The target is the hydrogenase maturation factor HypA from the Terrabacteria group.

Target sequence: MHELPITENILSIALKHAQAAGARRVTDIHIVLGKFSSIVDDSVQFYWDLISGGTICEGARLHFQRLTPRMRCQDCQHEFEVTGEIQPCPQCNSLNLTLLSGDEFYLESIEIER

Starting nanobody, numbered sequentially along the chain: QVQLVESGGGLAKPGGSLRLSCVATGTLYSIDVMGWYRQAPGKDRELVAEIYKYGVRFYADSVKGRFTISRDDAKNAVYLQMSDLKSEDTAVYYCNIIDKDDDSGDDTEYDYWGQGTRVTVSS

Predicted starting complex, target first:
């Protein structure tokens, strides 16, 4: 299950930074996901609820932000955002596209109590 | 000699928005914490929000959900986006930074304050 190791990594990072800031509790976790990421919000939430117990991150509210994918046409080098279904290059109608971004997964920020 | 330059204060109506900015200039080592404090007439200065390295944020209960703090380390700047303003938010707002010298072999911290920018919320 690829969501468990990623969720464990987020918890580890959050704990490290929160402890360095003198936090008594972490209240909110802000996570960025690309729209084309295979990571599922509900799976991350499920594992978070399992592994955060007994830590200062227990009960923290998770916030997921999905990023719009960006593509580059390999035939004409035009770069564009994809807001729905993948479509041909708007400049030259080519299907020879490469993904520039939109498969990310990372911790963006946390909020704490002291 | 570090100087903090605050801007963005002014008059707002209840429910309105303002964005405070603070830019640190001069020779800095590594800014650990950036924050905003406020002082209303006849009251003690109180912490409003802090932002640490690596995106750790703290908010006072009175502003949580309404105010957002952010930082731009390339510009040595901290911002406070204030939304849903209330009359009790009327105060002079002060920028604060804590700069750390990690290279001296002595974990020396330098605490700097701005001169303040006034925010007035009135109907």
């Amino acid at each position: 299950m690829h969501e468990l190791p990623i969720t464990e990594n987020i918890l580890s990072i959050a704990l490290k930074h929160a402890q360095a800031a003198g936090a008594r509790r972490v209240t909110d976790i802000h996570i960025v996901l690309g729209k084309f990421s295979s990571i599922v919000d509900d799976s991350v939430q499920f594992y978070w609820d399992l592994i955060s117990g007994g830590t200062i991150c227990e009960g923290a509210r998770l916030h997921f932000q999905r990023l719009t994918p960006r593509m580059r046409c390999q035939d004409c080098q035009h770069e564009f955002e994809v807001t729905g279904e993948i479509q041909p290059c708007p400049q030259c109608n080519s299907l020879n596209l490469t993904l520039l971004s939109g498969d990310e997964f990372y911790l963006e920020s946390i909020e704490i109590e002291r | 000699q570090v100087q903090l330059v605050e801007s963005g204060g002014g008059l707002a109506k209840p429910g309105g928005s303002l964005r405070l900015s603070c830019v640190a200039t001069g020779t800095l080592y590594s800014i650990d914490v950036m924050g905003w404090y406020r002082q209303a007439p006849g009251k003690d200065r109180e912490l409003v929000a802090e932002i640490y390295k690596y995106g750790v944020r703290f908010y006072a209960d009175s502003v949580k959900g309404r105010f957002t703090i952010s930082r731009d380390d390339a510009k040595n700047a901290v911002y406070l986006q204030m939304s849903d303003l209330k009359s009790e938010d009327t105060a002079v707002y002060y920028c604060n930074i804590i700069d750390k010298d990690d290279d001296s072999g002595d974990d020396t911290e330098y605490d700097y304050w701005g001169q303040g920018t006034r925010v007035t919320v009135s109907s």

All structures and effects on binding described here come from computation, not experiment.

## Candidate 1

Together, Y54Q, V56G and F58S are expected to hurt binding severely. In the baseline, initially the starting nanobody, these CDR2 residues all meet HypA: Tyr54 lies against target His17, Val56 against His17, Ile110 and Ile112, and Phe58 against Ile112 and Arg114. The variant cannot be placed reliably, plausibly because so much nonpolar surface is removed.

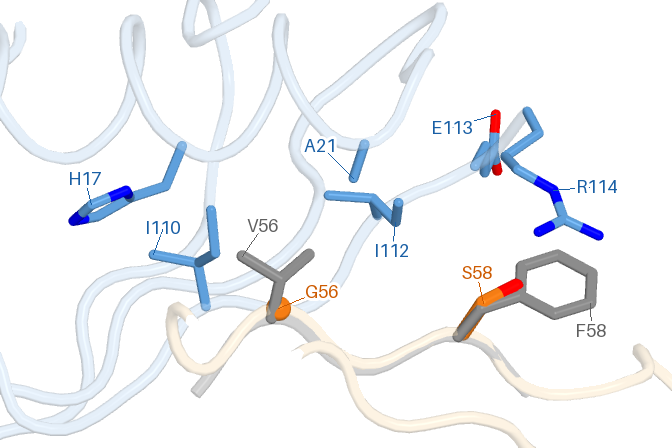
V56G and F58S overlaid on the baseline pose, with old side chains gray, new ones orange, and target residues, including His17, Ile112 and Arg114, blue. These views use one predicted model apiece and draw its polar contacts as dashes; the text follows the consensus of the predictions, so the two can differ.

## Candidate 2

Y54I, G55S and V56S are also expected to hurt badly. The binder's Gly55 normally forms a backbone hydrogen bond with target Ile110, which Val56 also touches. A polar serine at 56 may suit that hydrophobic patch poorly, although no dependable complex emerges to show it.

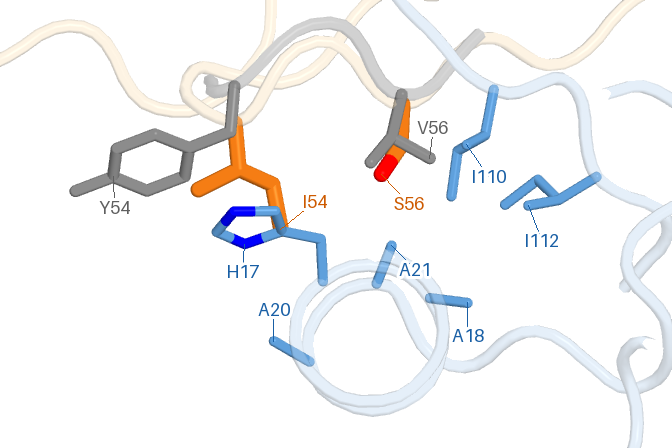
V56S and Y54I on the baseline pose, near target His17, Ile110 and Ile112.

## Candidate 3

The combination of E50D, Y54R and F58E is expected to hurt greatly. The baseline's Glu50 forms a salt bridge with target Arg114, which the shorter aspartate may struggle to reach, while glutamate at 58 would bring a charge beside target Ile112. The new binding geometry is uncertain.

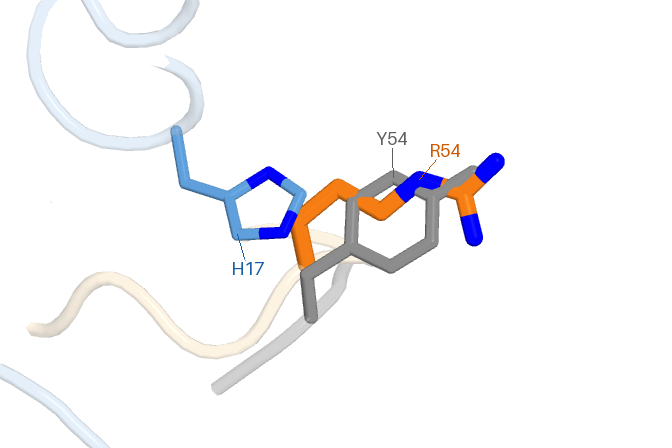
Y54R on the baseline pose, beside target His17.

## Candidate 4

E50W with V56I is expected to hurt, though less drastically. Tryptophan cannot replace the salt bridge to target Arg114, and isoleucine adds bulk where valine already fits against three target residues. Without a trustworthy pose, either mutation could be responsible.

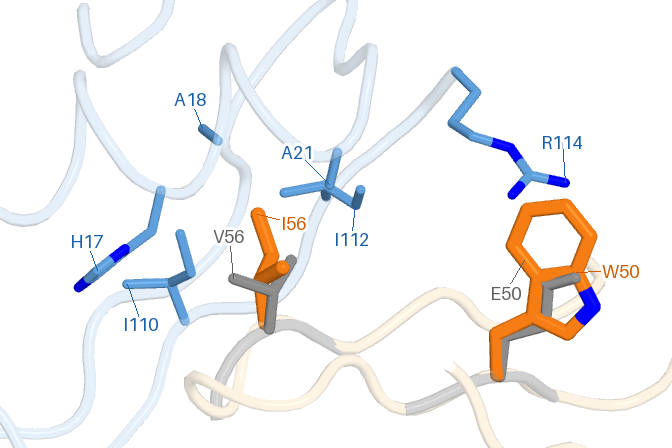
V56I and E50W on the baseline pose, among target His17, Ile110, Ile112 and Arg114.

## Candidate 5

Introducing Y52S, Y54R and R57P is expected to hurt sharply. In the baseline, Tyr52 touches target Ala21 and hydrogen-bonds to Arg114, while the binder's Arg57 bonds to target Ser109 and pairs its backbone with Ile110 and Ile112. Proline lacks an amide hydrogen and probably disrupts this strand pairing, though the variant's contacts are unresolved.

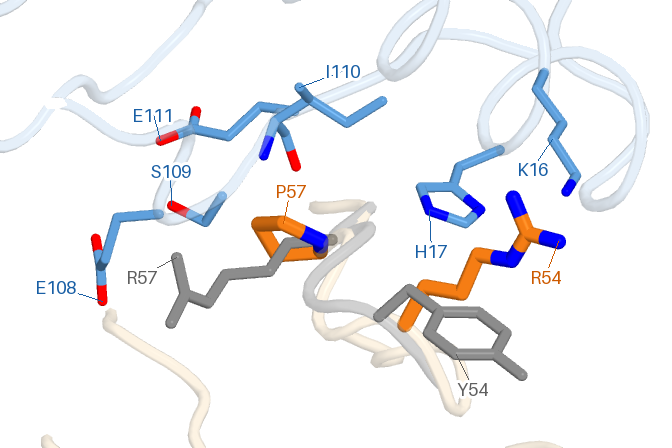
R57P and Y54R on the baseline pose, near target His17, Ser109 and Ile110.

## Candidate 6

E50G and Y54W are expected to hurt considerably, leaving no credible placement on HypA. Glycine removes the charge facing target Arg114 and may loosen the binder's backbone, while tryptophan needs more room beside target His17.

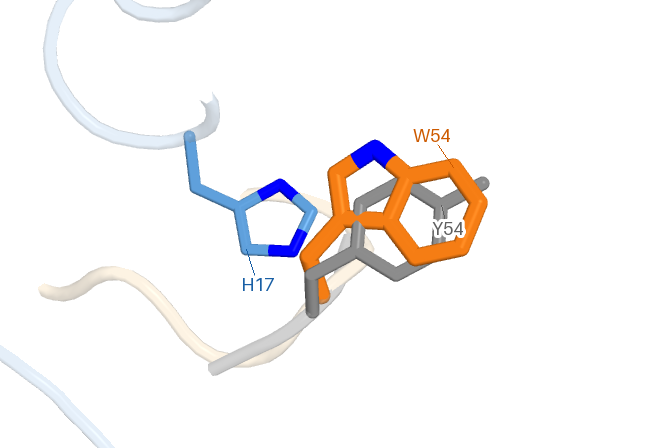
Y54W on the baseline pose, next to target His17.

## Candidate 7

Little change is expected from V56A and F58L. Ala56 still reaches target Ile110 and Ile112 but loses His17, and Leu58 keeps both of phenylalanine's partners. Elsewhere in the binder, Gly55 loses its backbone bond, while Tyr52 gains contact with target Ile112 and Tyr54 with target Ala20. These shifts may offset one another, and the baseline stays.

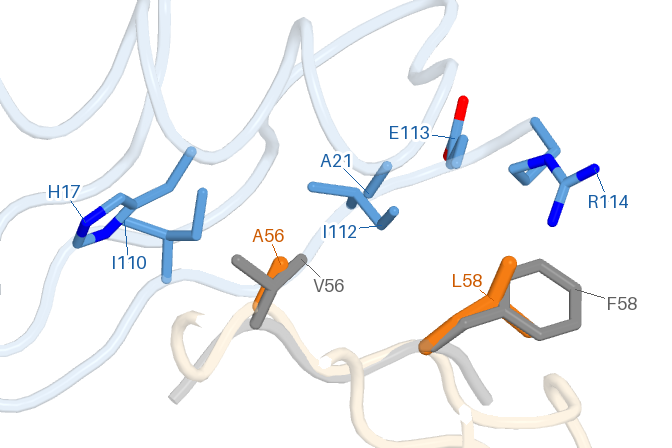
V56A and F58L with target His17, Ile110, Ile112 and Arg114.

## Candidate 8

Y52I, Y54I and F58L are expected neither to help nor to hurt, and are not kept. Ile52 retains target Ala21 but gives up the hydrogen bond to Arg114, and Leu58 again covers target Ile112 and Arg114. Neither Ile54 nor Val56 holds on to target His17, suggesting that this helix contact is dispensable here.

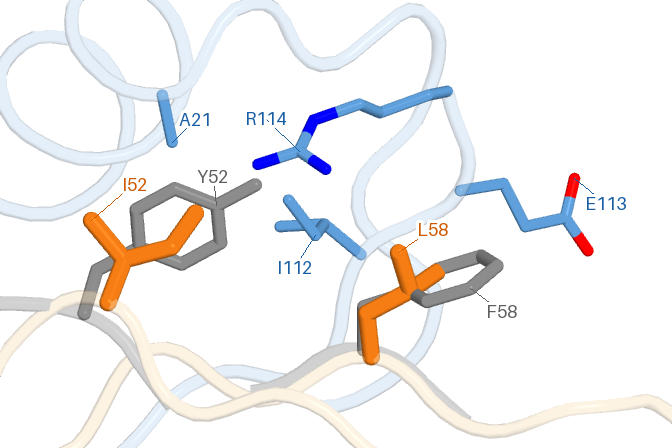
F58L and Y52I with target Ala21, Ile112 and Arg114.

## Candidate 9

Combining E50P, Y52K and Y59K is expected to hurt severely. The binder loses its acidic partner for target Arg114 and gains a lysine nearby, which could repel it. Lys59 replaces a ring resting on target Glu111, but the pose is too uncertain to show whether those opposite charges meet.

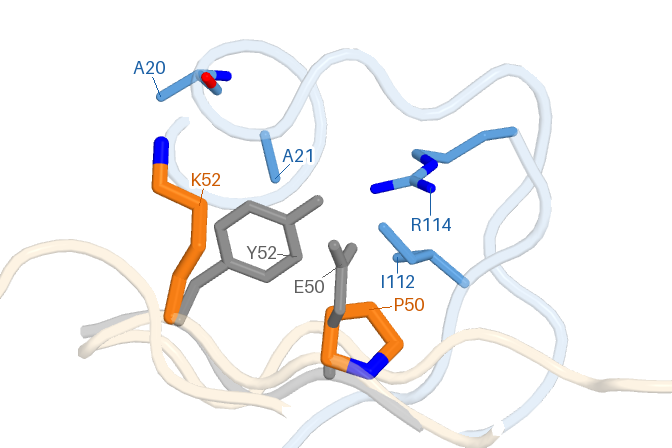
Y52K and E50P on the baseline pose, near target Ala21 and Arg114.

## Candidate 10

Y54E, G55K and Y59F are expected to hurt substantially. Two charged side chains arrive where CDR2 meets target His17 and Ile110, and the ring beside target Glu111 loses its hydroxyl. With no reliable structure, the cause remains open.

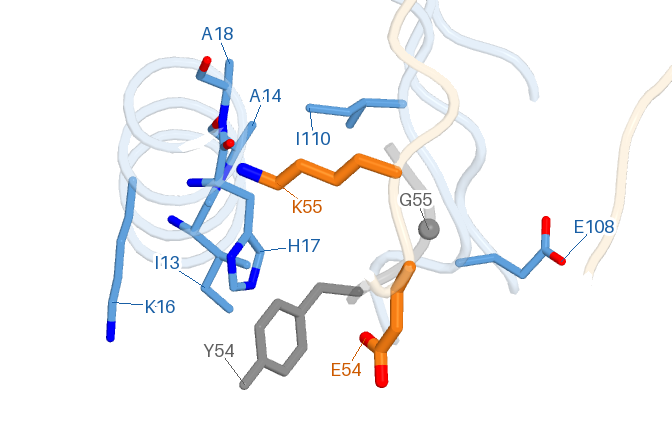
G55K and Y54E on the baseline pose, near target His17, Glu108 and Ile110.

## Candidate 11

As a set, E50R, Y52D and G55Y are expected to hurt greatly. Arg50 turns an attraction to target Arg114 into a likely repulsion, Asp52 removes the ring beside target Ala21, and Tyr55 adds bulk near target Ile110. Charge reversal is a reasonable suspect, but it is not isolated and the complex is poorly defined.

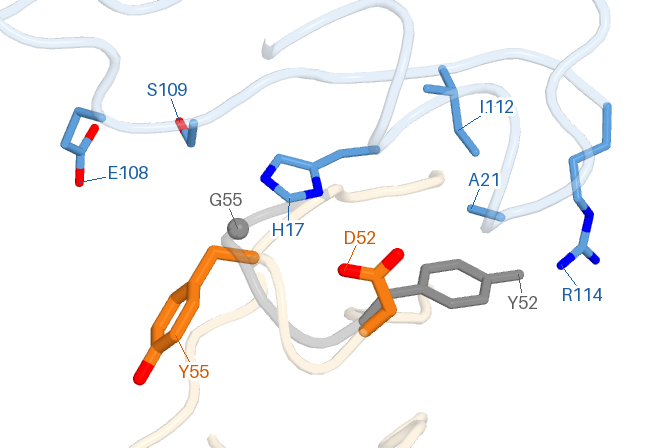
G55Y and Y52D on the baseline pose, near target Ala21, Ser109 and Arg114.

## Candidate 12

V33I, F58W and T108V are expected to leave binding much as it is. Trp58 stays against target Ile112, with Glu113 replacing Arg114 as its other partner. Binder positions 33 in CDR1 and 108 in CDR3 make no lasting contact before or after.

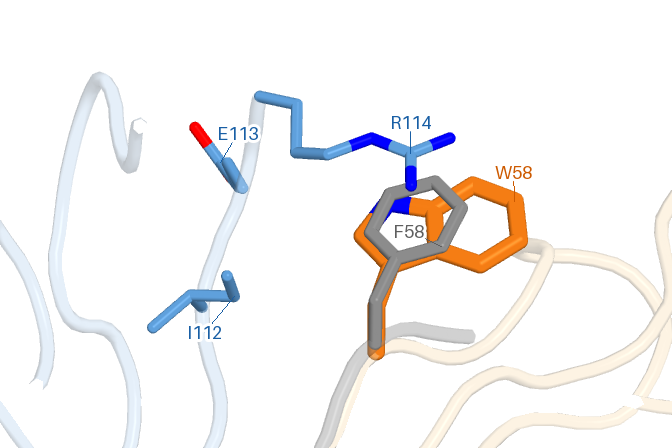
F58W with target Ile112, Glu113 and Arg114.

## Candidate 13

No appreciable effect is expected from F58W, D102E and G105D. This time Trp58 keeps both target Ile112 and Arg114, and neither CDR3 position engages HypA steadily. The larger ring appears tolerated without evident benefit, and the starting nanobody remains the baseline.

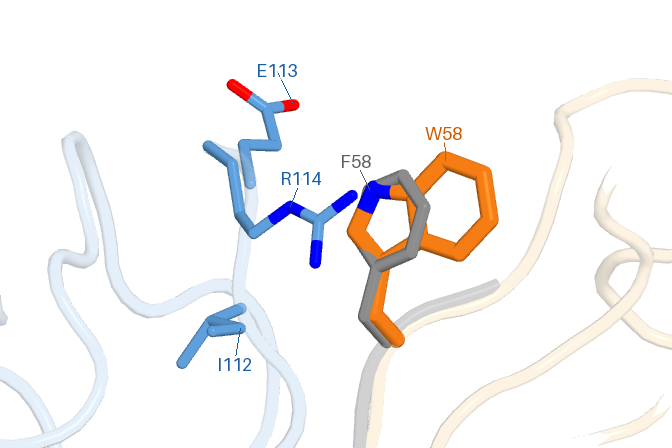
F58W beside target Ile112, Glu113 and Arg114.

## Candidate 14

Y54S and F58Y are expected to help, and the pair becomes the baseline. Ser54 still touches target His17, Tyr58 preserves the contacts with target Ile112 and Arg114, and the unchanged Val56 now also reaches target Ala21. The loop may settle more closely against the target helix, though neither mutation can be credited alone.

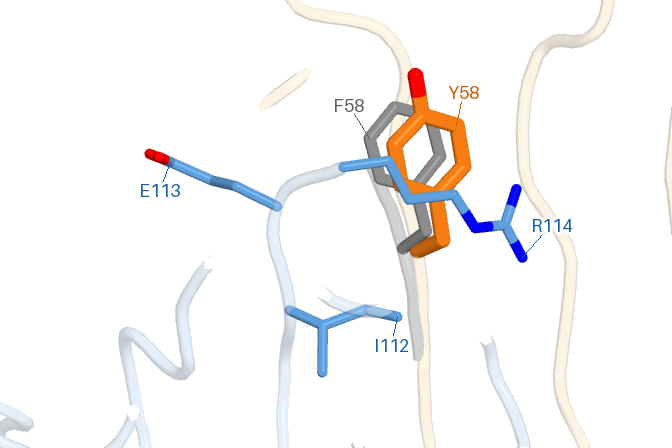
F58Y with target Ile112, Glu113 and Arg114.

## Candidate 15

Adding D32N, G55Y and R57I is expected to help further, and all three are carried forward. Tyr55 keeps glycine's backbone bond to target Ile110 and adds contact with Ser109. Ile57 retains the backbone bonds to target Ile110 and Ile112 while leaning on Glu111. Extra packing around an intact strand pairing could explain the gain, particularly as β-branched isoleucine favors an extended backbone. Binder position 32 in CDR1 has no steady contact in either form.

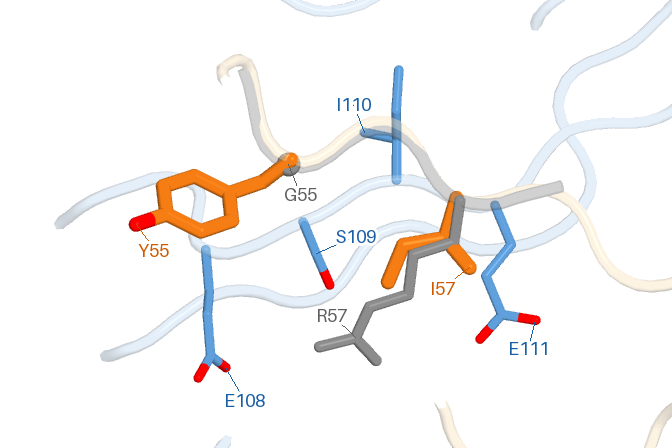
R57I and G55Y along target Glu108, Ser109, Ile110 and Glu111.

## Candidate 16

Y52H, I57F and Y59W are expected to hurt badly, so the baseline stands. The binder's Ile57 and Tyr59 both lie against target Glu111, and enlarging both may crowd that spot. His52 also alters the ring facing target Ala21, but no convincing pose distinguishes these effects.

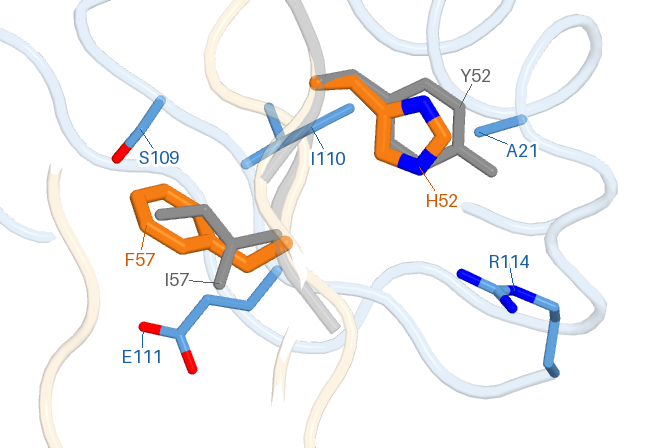
I57F and Y52H on the baseline pose, near target Ala21, Ile110 and Glu111.

## Candidate 17

Taken together, V33I, Y52D and S54Y are expected to help, and they enter the baseline. The restored Tyr54 meets target His17 as serine does, Asp52 only grazes target Ala21, and the binder's Ile33 makes no stable contact. These contacts do not readily explain the gain. Both Y52D and G55Y from candidate 11 are now accommodated, which casts more suspicion on E50R, although the background differs.

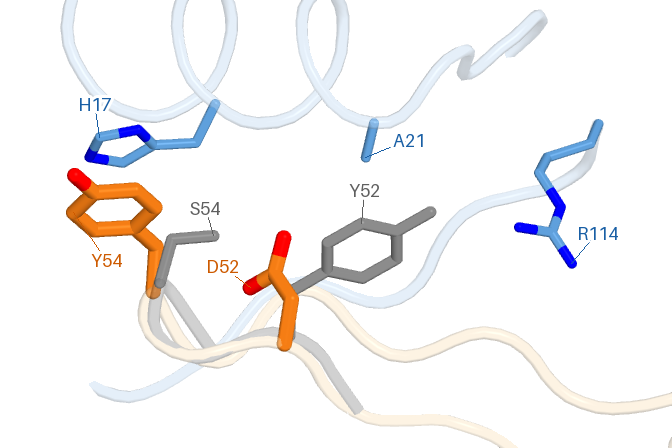
Y52D and S54Y with target His17, Ala21 and Arg114.

## Candidate 18

Y54H with Y59K is expected to make little difference, and neither is adopted. His54 maintains contact with target His17, while Lys59 replaces tyrosine's packing against target Glu111 with a salt bridge. The binder's framework Lys64 trades its hydrogen bond to target Thr27 for a salt bridge to Glu113. The cost of desolvating these charges may cancel their attraction.

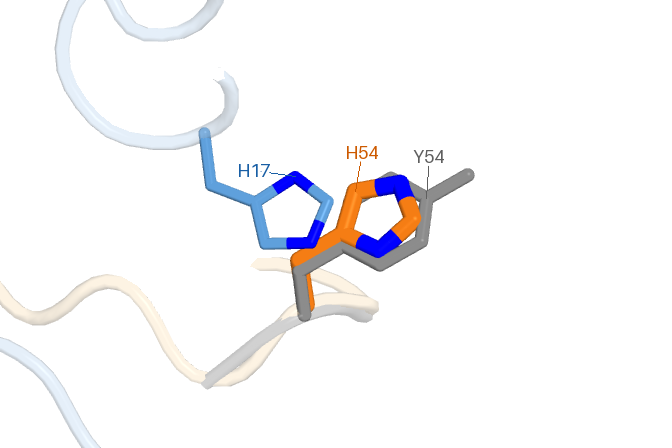
Y54H beside target His17.

## The resulting design

Candidate 17 is the best design overall, differing from the start by D32N, V33I, Y52D, G55Y, R57I and F58Y. Together these mutations are expected to help binding greatly, although the modelled interface carries only moderate confidence.

Final sequence: QVQLVESGGGLAKPGGSLRLSCVATGTLYSINIMGWYRQAPGKDRELVAEIDKYYVIYYADSVKGRFTISRDDAKNAVYLQMSDLKSEDTAVYYCNIIDKDDDSGDDTEYDYWGQGTRVTVSS

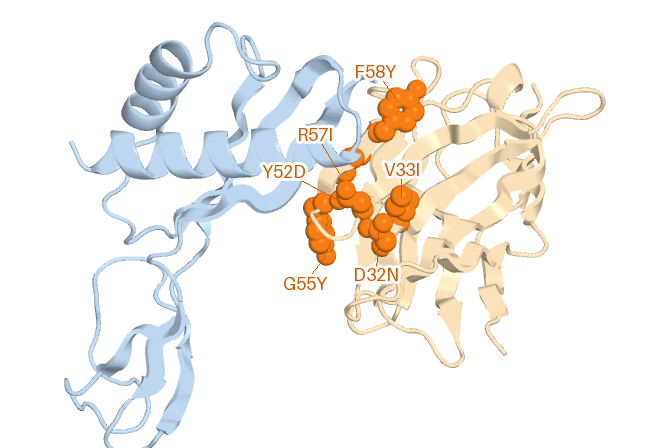
The final complex, with HypA pale blue, the nanobody pale orange and side chains that differ from the start as orange spheres.

The predictions favor a binder whose CDR2 pairs with a HypA strand, using the backbones of positions 55 and 57 to hydrogen-bond to target Ile110 and Ile112. Tyr55 and Ile57, favored jointly, add packing against target Ser109 and Glu111. Between them, position 56 suits a small hydrophobic residue, with valine spanning target His17, Ala21 and Ile112. Position 58 accepts leucine or an aromatic ring, and holds tyrosine in the best design. The binder's Glu50 is best kept opposite target Arg114, since every candidate replacing it fares worse, though none changes it alone.

Binder positions 52 and 54, facing the target helix, accept more varied chemistry, and position 59 can meet target Glu111 with tyrosine or lysine. The CDR1 and CDR3 positions tried show no direct role. With the caution that the evidence comes from combined mutations, the predictions argue against proline at 57, glycine or serine at 56, serine or glutamate at 58, enlarging 57 and 59 together, and losing the glutamate at 50.